# Remodelling a nanobody surface around an arginine-centred site

An arginine sits at the heart of this site, and four neighbouring residues of a single binder loop converge on it. It belongs to a DUF2513 domain-containing protein from unclassified Exiguobacterium, and the binder is a nanobody. Every structure and every outcome described below is computed by a predictive model; none has been measured.

Target sequence: MRLNHDCVRDALLTLEEINTPFAPTRNFEIQEAPRMTPYSEEEILYTIQTLNSANFIDAKVLRFSGSGYDLIIDSITWDGHQFLDTIRDESVWSETKKRTSRFTSVGLQLISQVASGILVELIKGKI

Starting nanobody: QVQLVESGGGLVQAGGSLRLSCAASGFTVEWSYMAWYRQAPGKEREWVAAITSVDGGTKYADSVKGRFTISRDNAKNTVYLQMNSLKPEDTAVYYCYVSLERMYWGQGTQVTVSA

Backbone model:
Amino acid sequence: MRLNHDCVRDALLTLEEINTPFAPTRNFEIQEAPRMTPYSEEEILYTIQTLNSANFIDAKVLRFSGSGYDLIIDSITWDGHQFLDTIRDESVWSETKKRTSRFTSVGLQLISQVASGILVELIKGKI
Amino acid sequence: QVQLVESGGGLVQAGGSLRLSCAASGFTVEWSYMAWYRQAPGKEREWVAAITSVDGGTKYADSVKGRFTISRDNAKNTVYLQMNSLKPEDTAVYYCYVSLERMYWGQGTQVTVSA
Repeated sequence: MRLNHDCVRDALLTLEEINTPFAPTRNFEIQEAPRMTPYSEEEILYTIQTLNSANFIDAKVLRFSGSGYDLIIDSITWDGHQFLDTIRDESVWSETKKRTSRFTSVGLQLISQVASGILVELIKGKI
Repeated sequence: QVQLVESGGGLVQAGGSLRLSCAASGFTVEWSYMAWYRQAPGKEREWVAAITSVDGGTKYADSVKGRFTISRDNAKNTVYLQMNSLKPEDTAVYYCYVSLERMYWGQGTQVTVSA
């Protein structure tokens, strides 16, 4: 399955809004969140798994009999917060997608590096 | 500042067609994930269609698949919803949506489909 980068950003924005240190975010909470409505259940699950593999969130998939599952999302990690803060600005995010759109698939680490470079250019007044 | 302005709603007979437009300002439609939602009287707002920024891929709710088409015109910074084979069940206020640092909504445009 191909990663939807808009789903990645919306998932992190959603988790920032709803996740707390007192209780994990469950699958129904992320799946039914307003920002997440345009994405399929499969895309959201894949996005959460990918964010976890990149160490941007701390999450688990719990598997049950009968094809049931749940998500246990404990936190956004330190690296996840830095990534989100880098891509939060619309100018940074739009330019990052523009520069990476020529490629069929771009991993989160490359997205992060490109976004950081663009943010630095903005701070220095070069763009 | 971000603005979304819908237009093109109206009254149409079942089986008819309408084209909705969403003129956007304050951000670039080409690089944004945009969607249409609708809200019928007494019901919750529901997702209808979305268009991705990366490859221009489109997605549709099952209730409209095959009848509705979302598209965009990057030069006009505008997103469209072509609605064909309209049914009375499609009667709703239709909202344009974008998720940026926050969720932005248009004012809505009324679509009424008579039997």

Residues are counted sequentially along each chain. The arginine is the target's R35. In the starting model, the binder's third loop (CDR3) surrounds it: S99 hydrogen-bonds to R35 and to the target's D10, the backbones of L100 and E101 also bond to R35, and M103 packs against R35 and its neighbour P34. The first loop (CDR1) covers other ground, with the binder's W31 lying on the target's S94, K97, K98 and S101, and Y33 on D6, P38 and Y39. In the second loop (CDR2), S53 bonds to the target's D6 and K97, while K59 forms a salt bridge with E43. Framework residues Y37 and W47 pack near the target's T37. Each round below applies one or more mutations to the running best, which changes only when a variant is predicted to surpass it.

## Round 1: S99L

Binding affinity following S99L turns out far lower by prediction, so the starting design remains the running best. Serine 99, in CDR3, offers a small polar side chain that hydrogen-bonds to the target's D10 and R35. With leucine there, the model settles on no placement for the binder, and there are no new contacts to read. The likely trouble is that leucine is both bulkier than serine and greasy, in a spot flanked by two charged target residues.

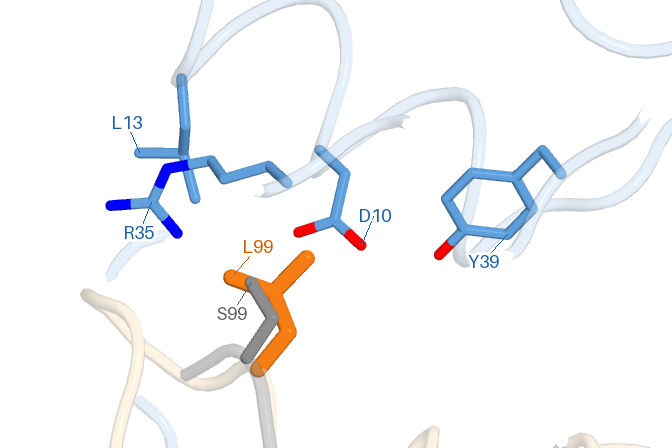
S99L in CDR3, with the old side chain in gray, the new one in orange and the target's D10, L13, R35 and Y39 in blue; the variant is laid onto the earlier design's pose. The close-ups each come from a single predicted structure, whose polar contacts are dashed; the text counts only contacts that most of the models share.

## Round 2: T52Q

The predicted affinity conferred by T52Q far exceeds that of the running best, and the mutation is carried forward. Threonine 52, in CDR2, only comes near the target's N4. Glutamine is longer and comes near N4, D6 and E43, though none of these approaches registers as a definite bond. Elsewhere, the binder's W31 gives up its packing on S101. A plausible reading is that a longer polar side chain suits this polar and acidic patch of the target, but such light contacts do not fully account for so large a gain.

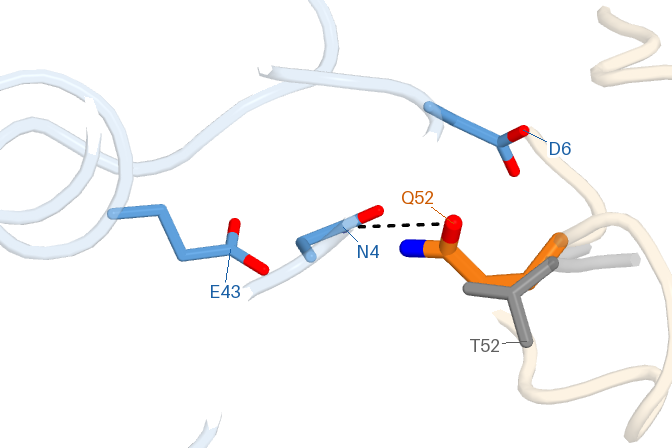
T52Q in CDR2, beside the target's N4, D6 and E43.

## Round 3: M103Q

The thing to know about M103Q is that it is predicted to weaken the interaction with the target greatly, and methionine stays. M103 sits late in CDR3, where it packs on the target's P34 and R35. For the glutamine variant the model offers no pose it trusts, so the fate of those contacts is unknown. Glutamine's polar amide is a less natural partner for a proline than methionine is, yet that alone scarcely explains a drop of this size.

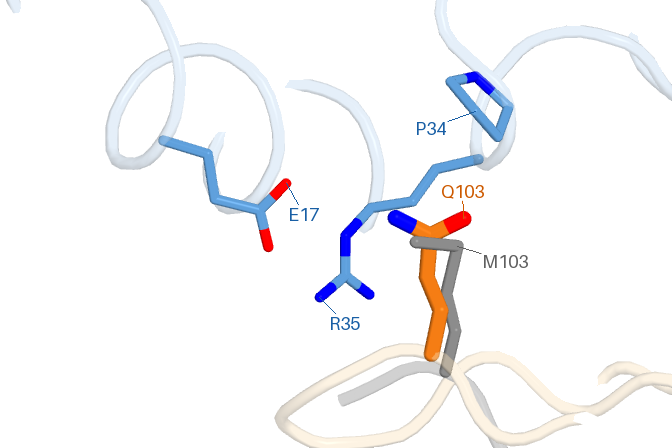
M103Q in CDR3, beside the target's E17, P34 and R35.

## Round 4: S32W

Applied to the running best, S32W strongly disfavors binding in the prediction, and serine is retained. Serine 32, in CDR1, merely approaches the target's E90 and K97. Tryptophan fills far more space and packs on R9, E90 and W93. Around it, the backbone of the binder's L100 exchanges its hydrogen bond to R35 for one to R9, the binder's E101 comes close to the like-charged E90, and S53 loses its backbone bond to D6. The new side chain therefore gains contact while the variant as a whole is ranked much worse, and the contacts give no clear reason why.

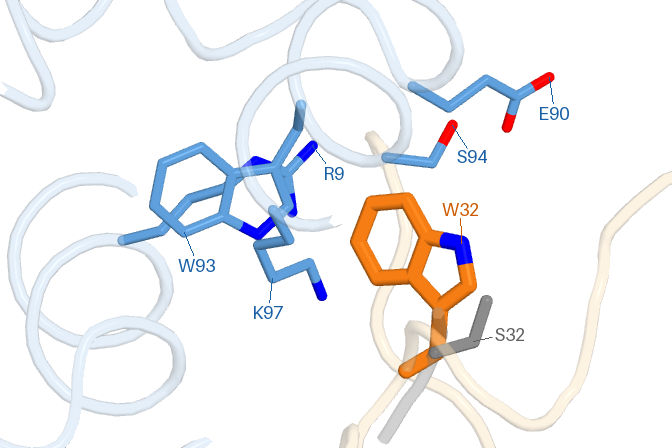
S32W in CDR1, beside the target's R9, E90, W93, S94 and K97.

## Round 5: M103F

What happens to binding with M103F is that it goes down sharply, according to the model, so M103 is kept. The methionine being replaced packs on the target's P34 and R35. Phenylalanine is also hydrophobic, but the model cannot place this variant with confidence. One possible reason is shape: a rigid aromatic ring may not settle where a slim, flexible methionine does.

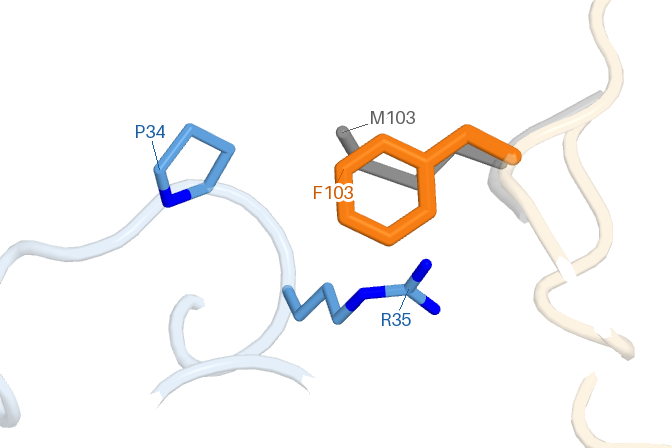
M103F in CDR3, beside the target's P34 and R35, with the variant laid onto the earlier design's pose.

## Round 6: E101R

For the E101R variant, the predicted strength of binding shrinks dramatically, and the glutamate stays. E101, in the middle of CDR3, holds the target's R35 through its backbone, while its side chain brings a negative charge to a region rich in arginine. The mutation reverses that charge, and no reliable pose emerges. Repulsion between the new arginine and the target's own positive residues here, R35 among them, is the probable cause.

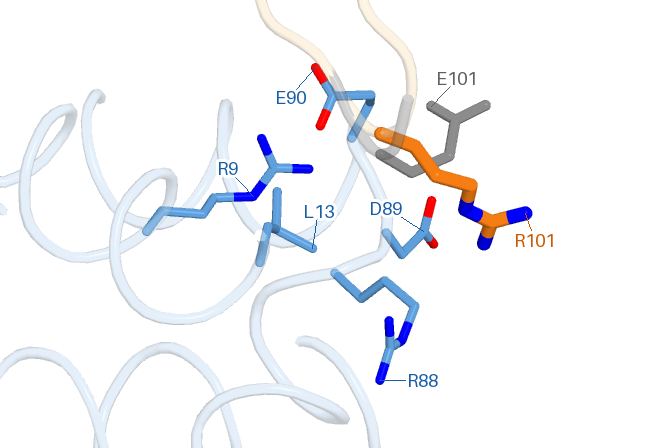
E101R in CDR3, beside the target's R9, L13, R88, D89 and E90.

## Round 7: Y33V

Binding affinity following Y33V turns out higher in the prediction, and valine 33 joins Q52 in the running best. In CDR1, tyrosine 33 packs on the target's D6, P38 and Y39. Valine keeps D6 and P38 but lets go of Y39. Nearby, the binder's A50 now packs on P38, while S53 loses its backbone hydrogen bond to D6. The smaller side chain may improve the fit by letting the surface around P38 close up, as the new A50 contact suggests.

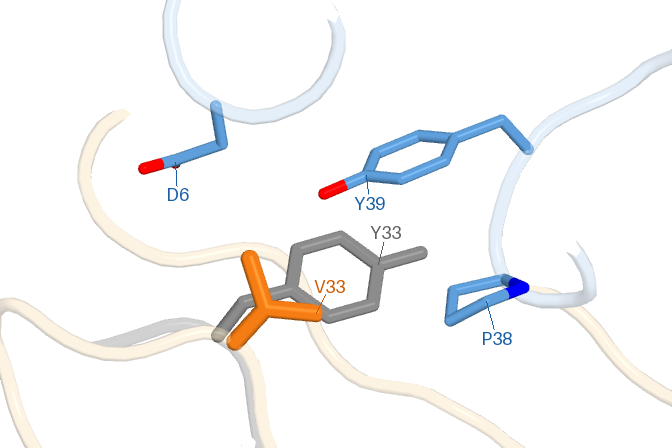
Y33V in CDR1, beside the target's D6, P38 and Y39.

## Round 8: S99D

The affinity conferred by S99D is predicted to trail that of the running best by a wide margin, so serine 99 remains. Its hydrogen bonds to the target's D10 and R35 give way to a mixed arrangement: aspartate forms a salt bridge with R35 but also places its negative charge close to that of D10. The backbone bond from the binder's L100 to R35 disappears as well. Repulsion from D10 probably costs more than the salt bridge returns.

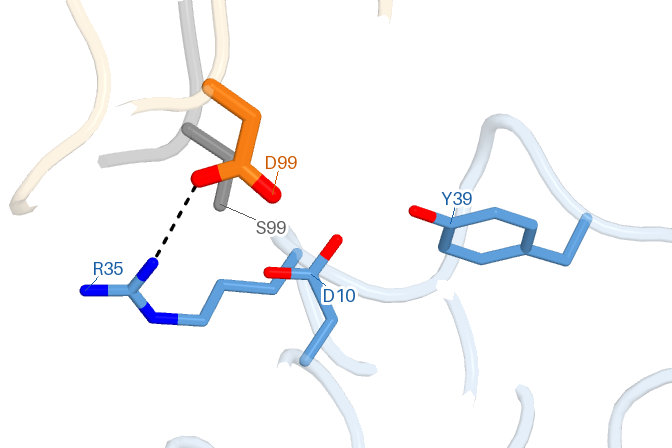
S99D in CDR3, beside the target's D10, R35 and Y39.

## Round 9: M103Q

The thing to know about M103Q, now tried alongside V33, is that it is predicted to leave the interaction with the target about as strong as before. The running best keeps its methionine. Glutamine 103 still packs on the target's R35 but no longer on P34. Its length and flexibility, close to those of methionine, may be what makes it tolerable here. The contacts do not reveal why the same mutation fares so much worse before Y33V.

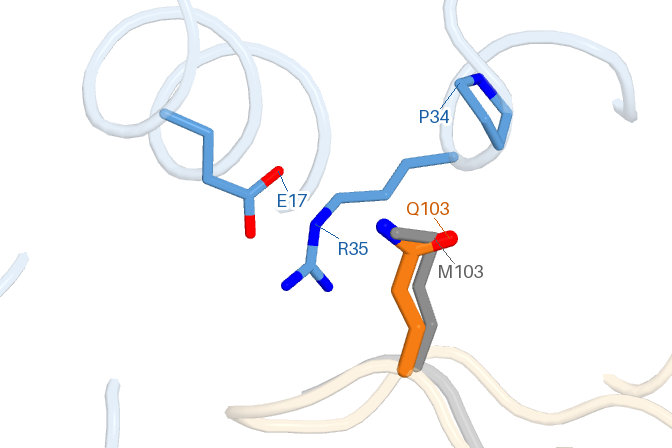
M103Q in CDR3 of the design carrying V33, beside the target's E17, P34 and R35.

## Round 10: L100I

Applied to the running best, L100I strongly disfavors binding in the model, and leucine is kept. L100, in CDR3, bonds to the target's R35 through its backbone and packs its side chain on E90. Isoleucine has the same size and greasiness, yet no dependable pose results. What differs is the branching, which in isoleucine lies right beside the backbone and may disturb the loop at a point where the backbone itself makes contact.

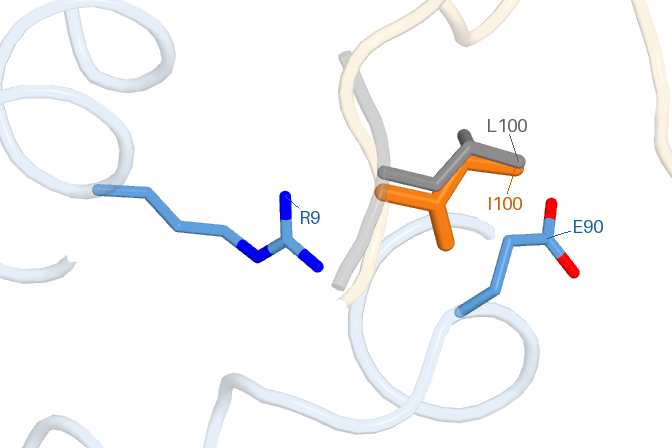
L100I in CDR3, beside the target's R9 and E90.

## Round 11: M103W

What happens to binding with M103W is that it is expected to go down steeply, so M103 stays in place. This time the model does give a pose, and tryptophan packs on the same two target residues as methionine, P34 and R35. The list of contacts thus leaves the loss unexplained. Excess bulk is a reasonable suspicion, since phenylalanine, the other large aromatic tried here, also does badly.

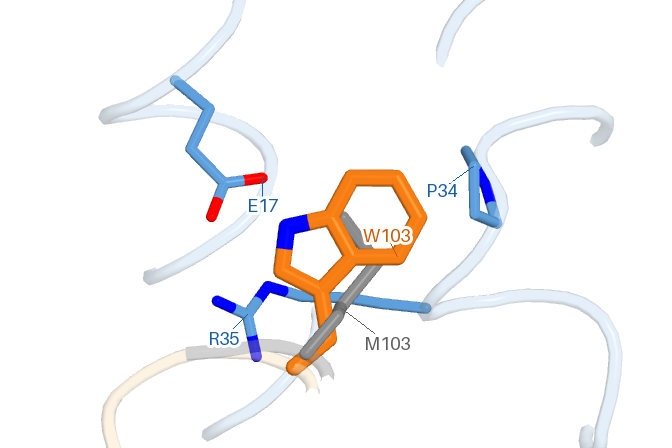
M103W in CDR3, beside the target's E17, P34 and R35.

## Round 12: S32W

For the S32W variant, now built with V33 in place, the predicted strength of binding grows, and tryptophan 32 is carried forward. Where serine only approaches the target's E90 and K97, tryptophan packs on R9, E90, W93 and S94. The binder's V33 also gains packing on Y39. As in the earlier attempt, the L100 backbone switches from R35 to R9, and here E101 loses its backbone bond to R35 too. The broad aromatic surface plausibly pays off against W93 and its neighbours. The difference from the earlier result may lie in the smaller residue next door at position 33, though the contacts do not prove it.

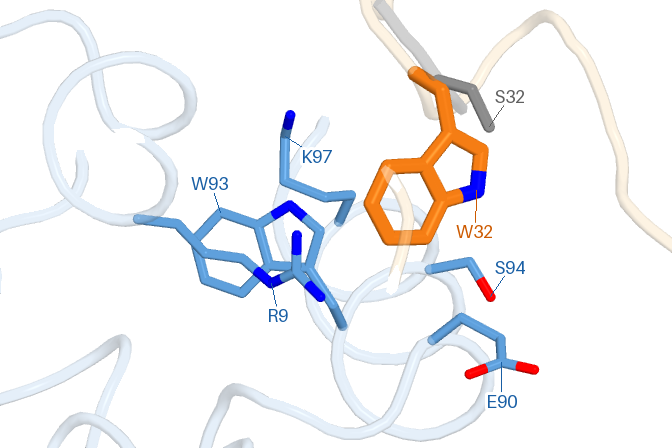
S32W in CDR1 of the design carrying V33, beside the target's R9, E90, W93, S94 and K97.

## Round 13: M103Q

Binding affinity following M103Q, tested once more with W32 present, turns out essentially unchanged in the prediction, and methionine remains in the running best. The exchange looks the same as in its last appearance: methionine packs on the target's P34 and R35, glutamine on R35 alone. Losing the proline contact appears to cost little as long as a slim, flexible chain still covers the arginine.

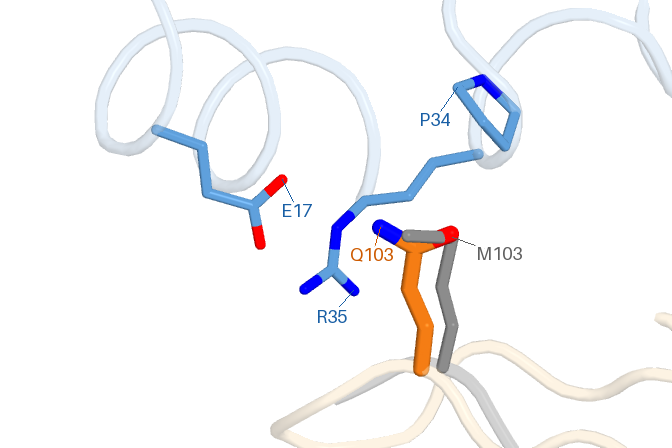
M103Q in CDR3 of the design carrying W32, beside the target's E17, P34 and R35.

## Round 14: V54T

The predicted affinity conferred by V54T roughly equals that of the running best, which keeps its valine. V54, in CDR2, packs on the target's S101, and threonine does the same. The binder's W31 also regains contact with S101. Valine and threonine are nearly alike in size and shape, which fits the lack of any clear change.

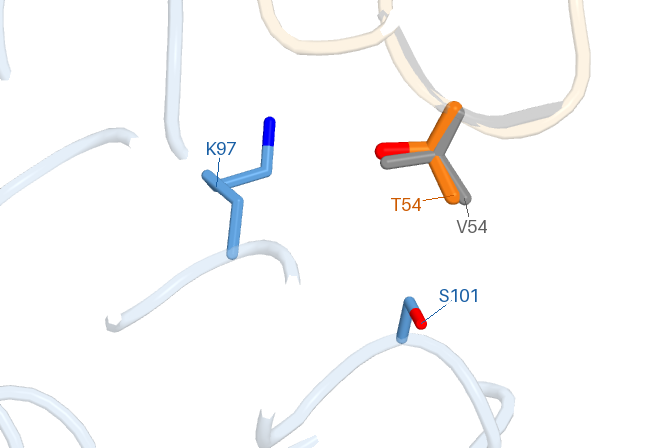
V54T in CDR2, beside the target's K97 and S101.

## Round 15: L100Q/R102D/M103W

The thing to know about L100Q/R102D/M103W is that, taken together, the three mutations are predicted to weaken the interaction with the target severely. None is kept. Glutamine 100 bonds through its backbone to the target's R9 and R35 and packs on E90, where leucine's backbone bonds to R9 only. Position 102 comes close to R35 before the change, and to both R35 and E90 after it. Tryptophan 103 packs on P34 and R35, just as methionine does. Elsewhere the binder's V33 gains P38, E101 gains a backbone bond to R35 and packing on R88, and W47 loses P38. Most of these shifts look like gains, so the contacts do not explain the result. M103W is a fair suspect, having done badly alone in an earlier design, but the shares of the three cannot be separated.

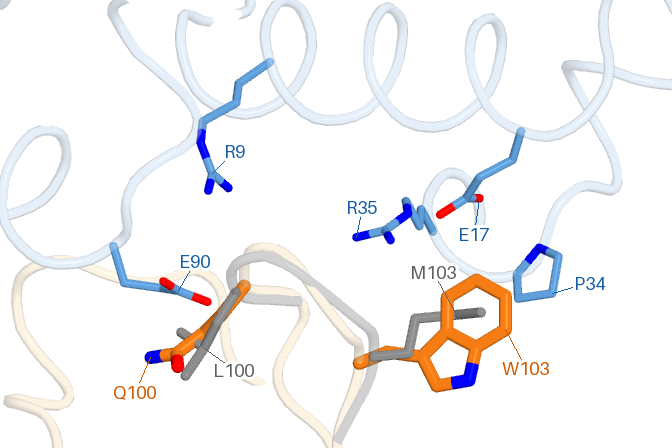
L100Q and M103W, from the triple mutation in CDR3, beside the target's R9, E17, P34, R35 and E90.

## Round 16: W32L

Applied to the running best, W32L is predicted to disfavor binding heavily, and tryptophan stays. Its packing on the target's R9, E90, W93 and S94 dwindles to a loose approach to the last three. Several compensating contacts appear: the binder's F27 packs on E90, the S99 backbone bonds to R9, and the L100 backbone returns from R9 to R35. Y37, meanwhile, loses its hydrogen bond to T37. The simplest inference is that leucine is too small, and lacks the flat aromatic face, to replace tryptophan against this surface.

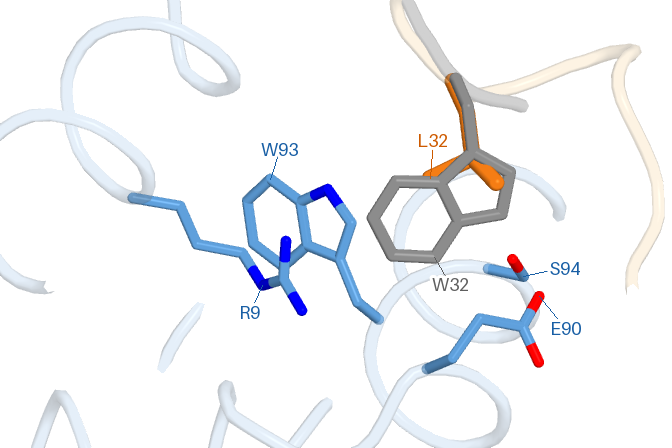
W32L in CDR1, beside the target's R9, E90, W93 and S94.

## Round 17: V33L/S99G/L100F

What happens to binding with V33L/S99G/L100F is that it goes up in the prediction, and all three mutations are carried forward. Leucine 33 packs on the target's D6, P38 and Y39, whereas valine reaches only D6 and Y39. Glycine 99 gives up serine's hydrogen bonds to D10 and R35, and its backbone bonds to R9 instead. Phenylalanine 100 packs on E90, with its backbone bonded to R35 rather than R9. The binder's W31 regains S101 and S53 regains its backbone bond to D6. Against this, E101 comes close to the like-charged E16, Y37 loses a bond to the backbone of P34, and A50 leaves P38. Fuller hydrophobic cover at positions 33 and 100 may contribute, but no single mutation can be credited.

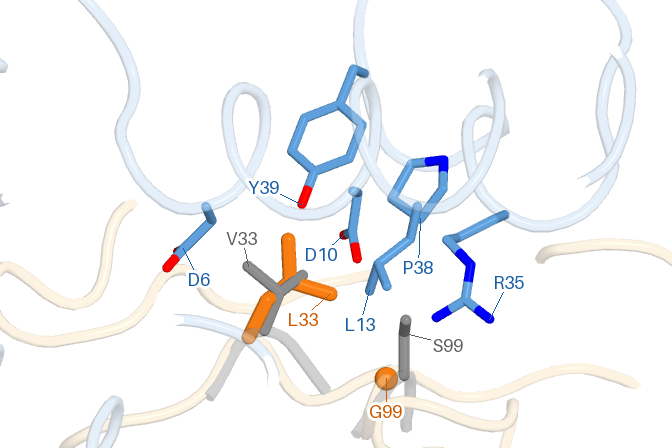
V33L and S99G, from the triple mutation, beside the target's D6, D10, L13, R35, P38 and Y39.

## The resulting design

The last running best is the overall best, and it is predicted to bind far more strongly than the starting nanobody. It differs from it by S32W, Y33L, T52Q, S99G and L100F.

Final nanobody: QVQLVESGGGLVQAGGSLRLSCAASGFTVEWWLMAWYRQAPGKEREWVAAIQSVDGGTKYADSVKGRFTISRDNAKNTVYLQMNSLKPEDTAVYYCYVGFERMYWGQGTQVTVSA

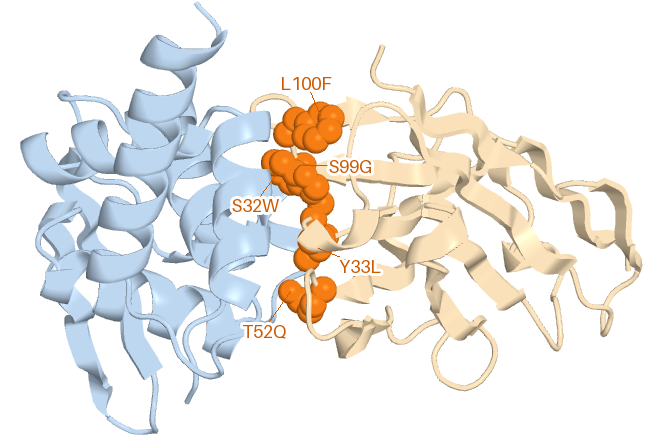
The whole final complex, with the target in pale blue, the binder in pale orange and the side chains that differ from the start shown as orange spheres.

## What this target wants from a binder

The predictions favor a broad aromatic at position 32, where tryptophan covers the target's R9, E90, W93 and S94. Leucine is too little there, and the benefit of tryptophan appears only once tyrosine 33 has been replaced. Position 33 itself favors a compact aliphatic side chain against D6, P38 and Y39: valine earns this on its own, leucine only in company.

In CDR2, a long polar side chain at position 52 is favored near N4, D6 and E43, and glutamine there brings a large predicted gain. Position 54 accepts valine or threonine against S101. K59, paired with the target's E43, is never varied, but its opposite charge makes it sensible to keep.

CDR3 is the least forgiving region. Position 99 seems to call for something small: leucine and aspartate both fare badly, the latter probably because of D10, while glycine is acceptable at least alongside its two partner mutations. Position 100 favors a hydrophobic residue without branching next to the backbone. Leucine serves, phenylalanine succeeds in combination, and isoleucine fails. Position 101 should keep its glutamate, which in the final model forms a salt bridge with the target's R88 and holds R35 through its backbone, despite the nearby acids E16 and E90. A positive charge there is best avoided. Position 103 favors slim, flexible methionine over P34 and R35. Glutamine matches it only in the later designs, and the large aromatics are predicted to be costly.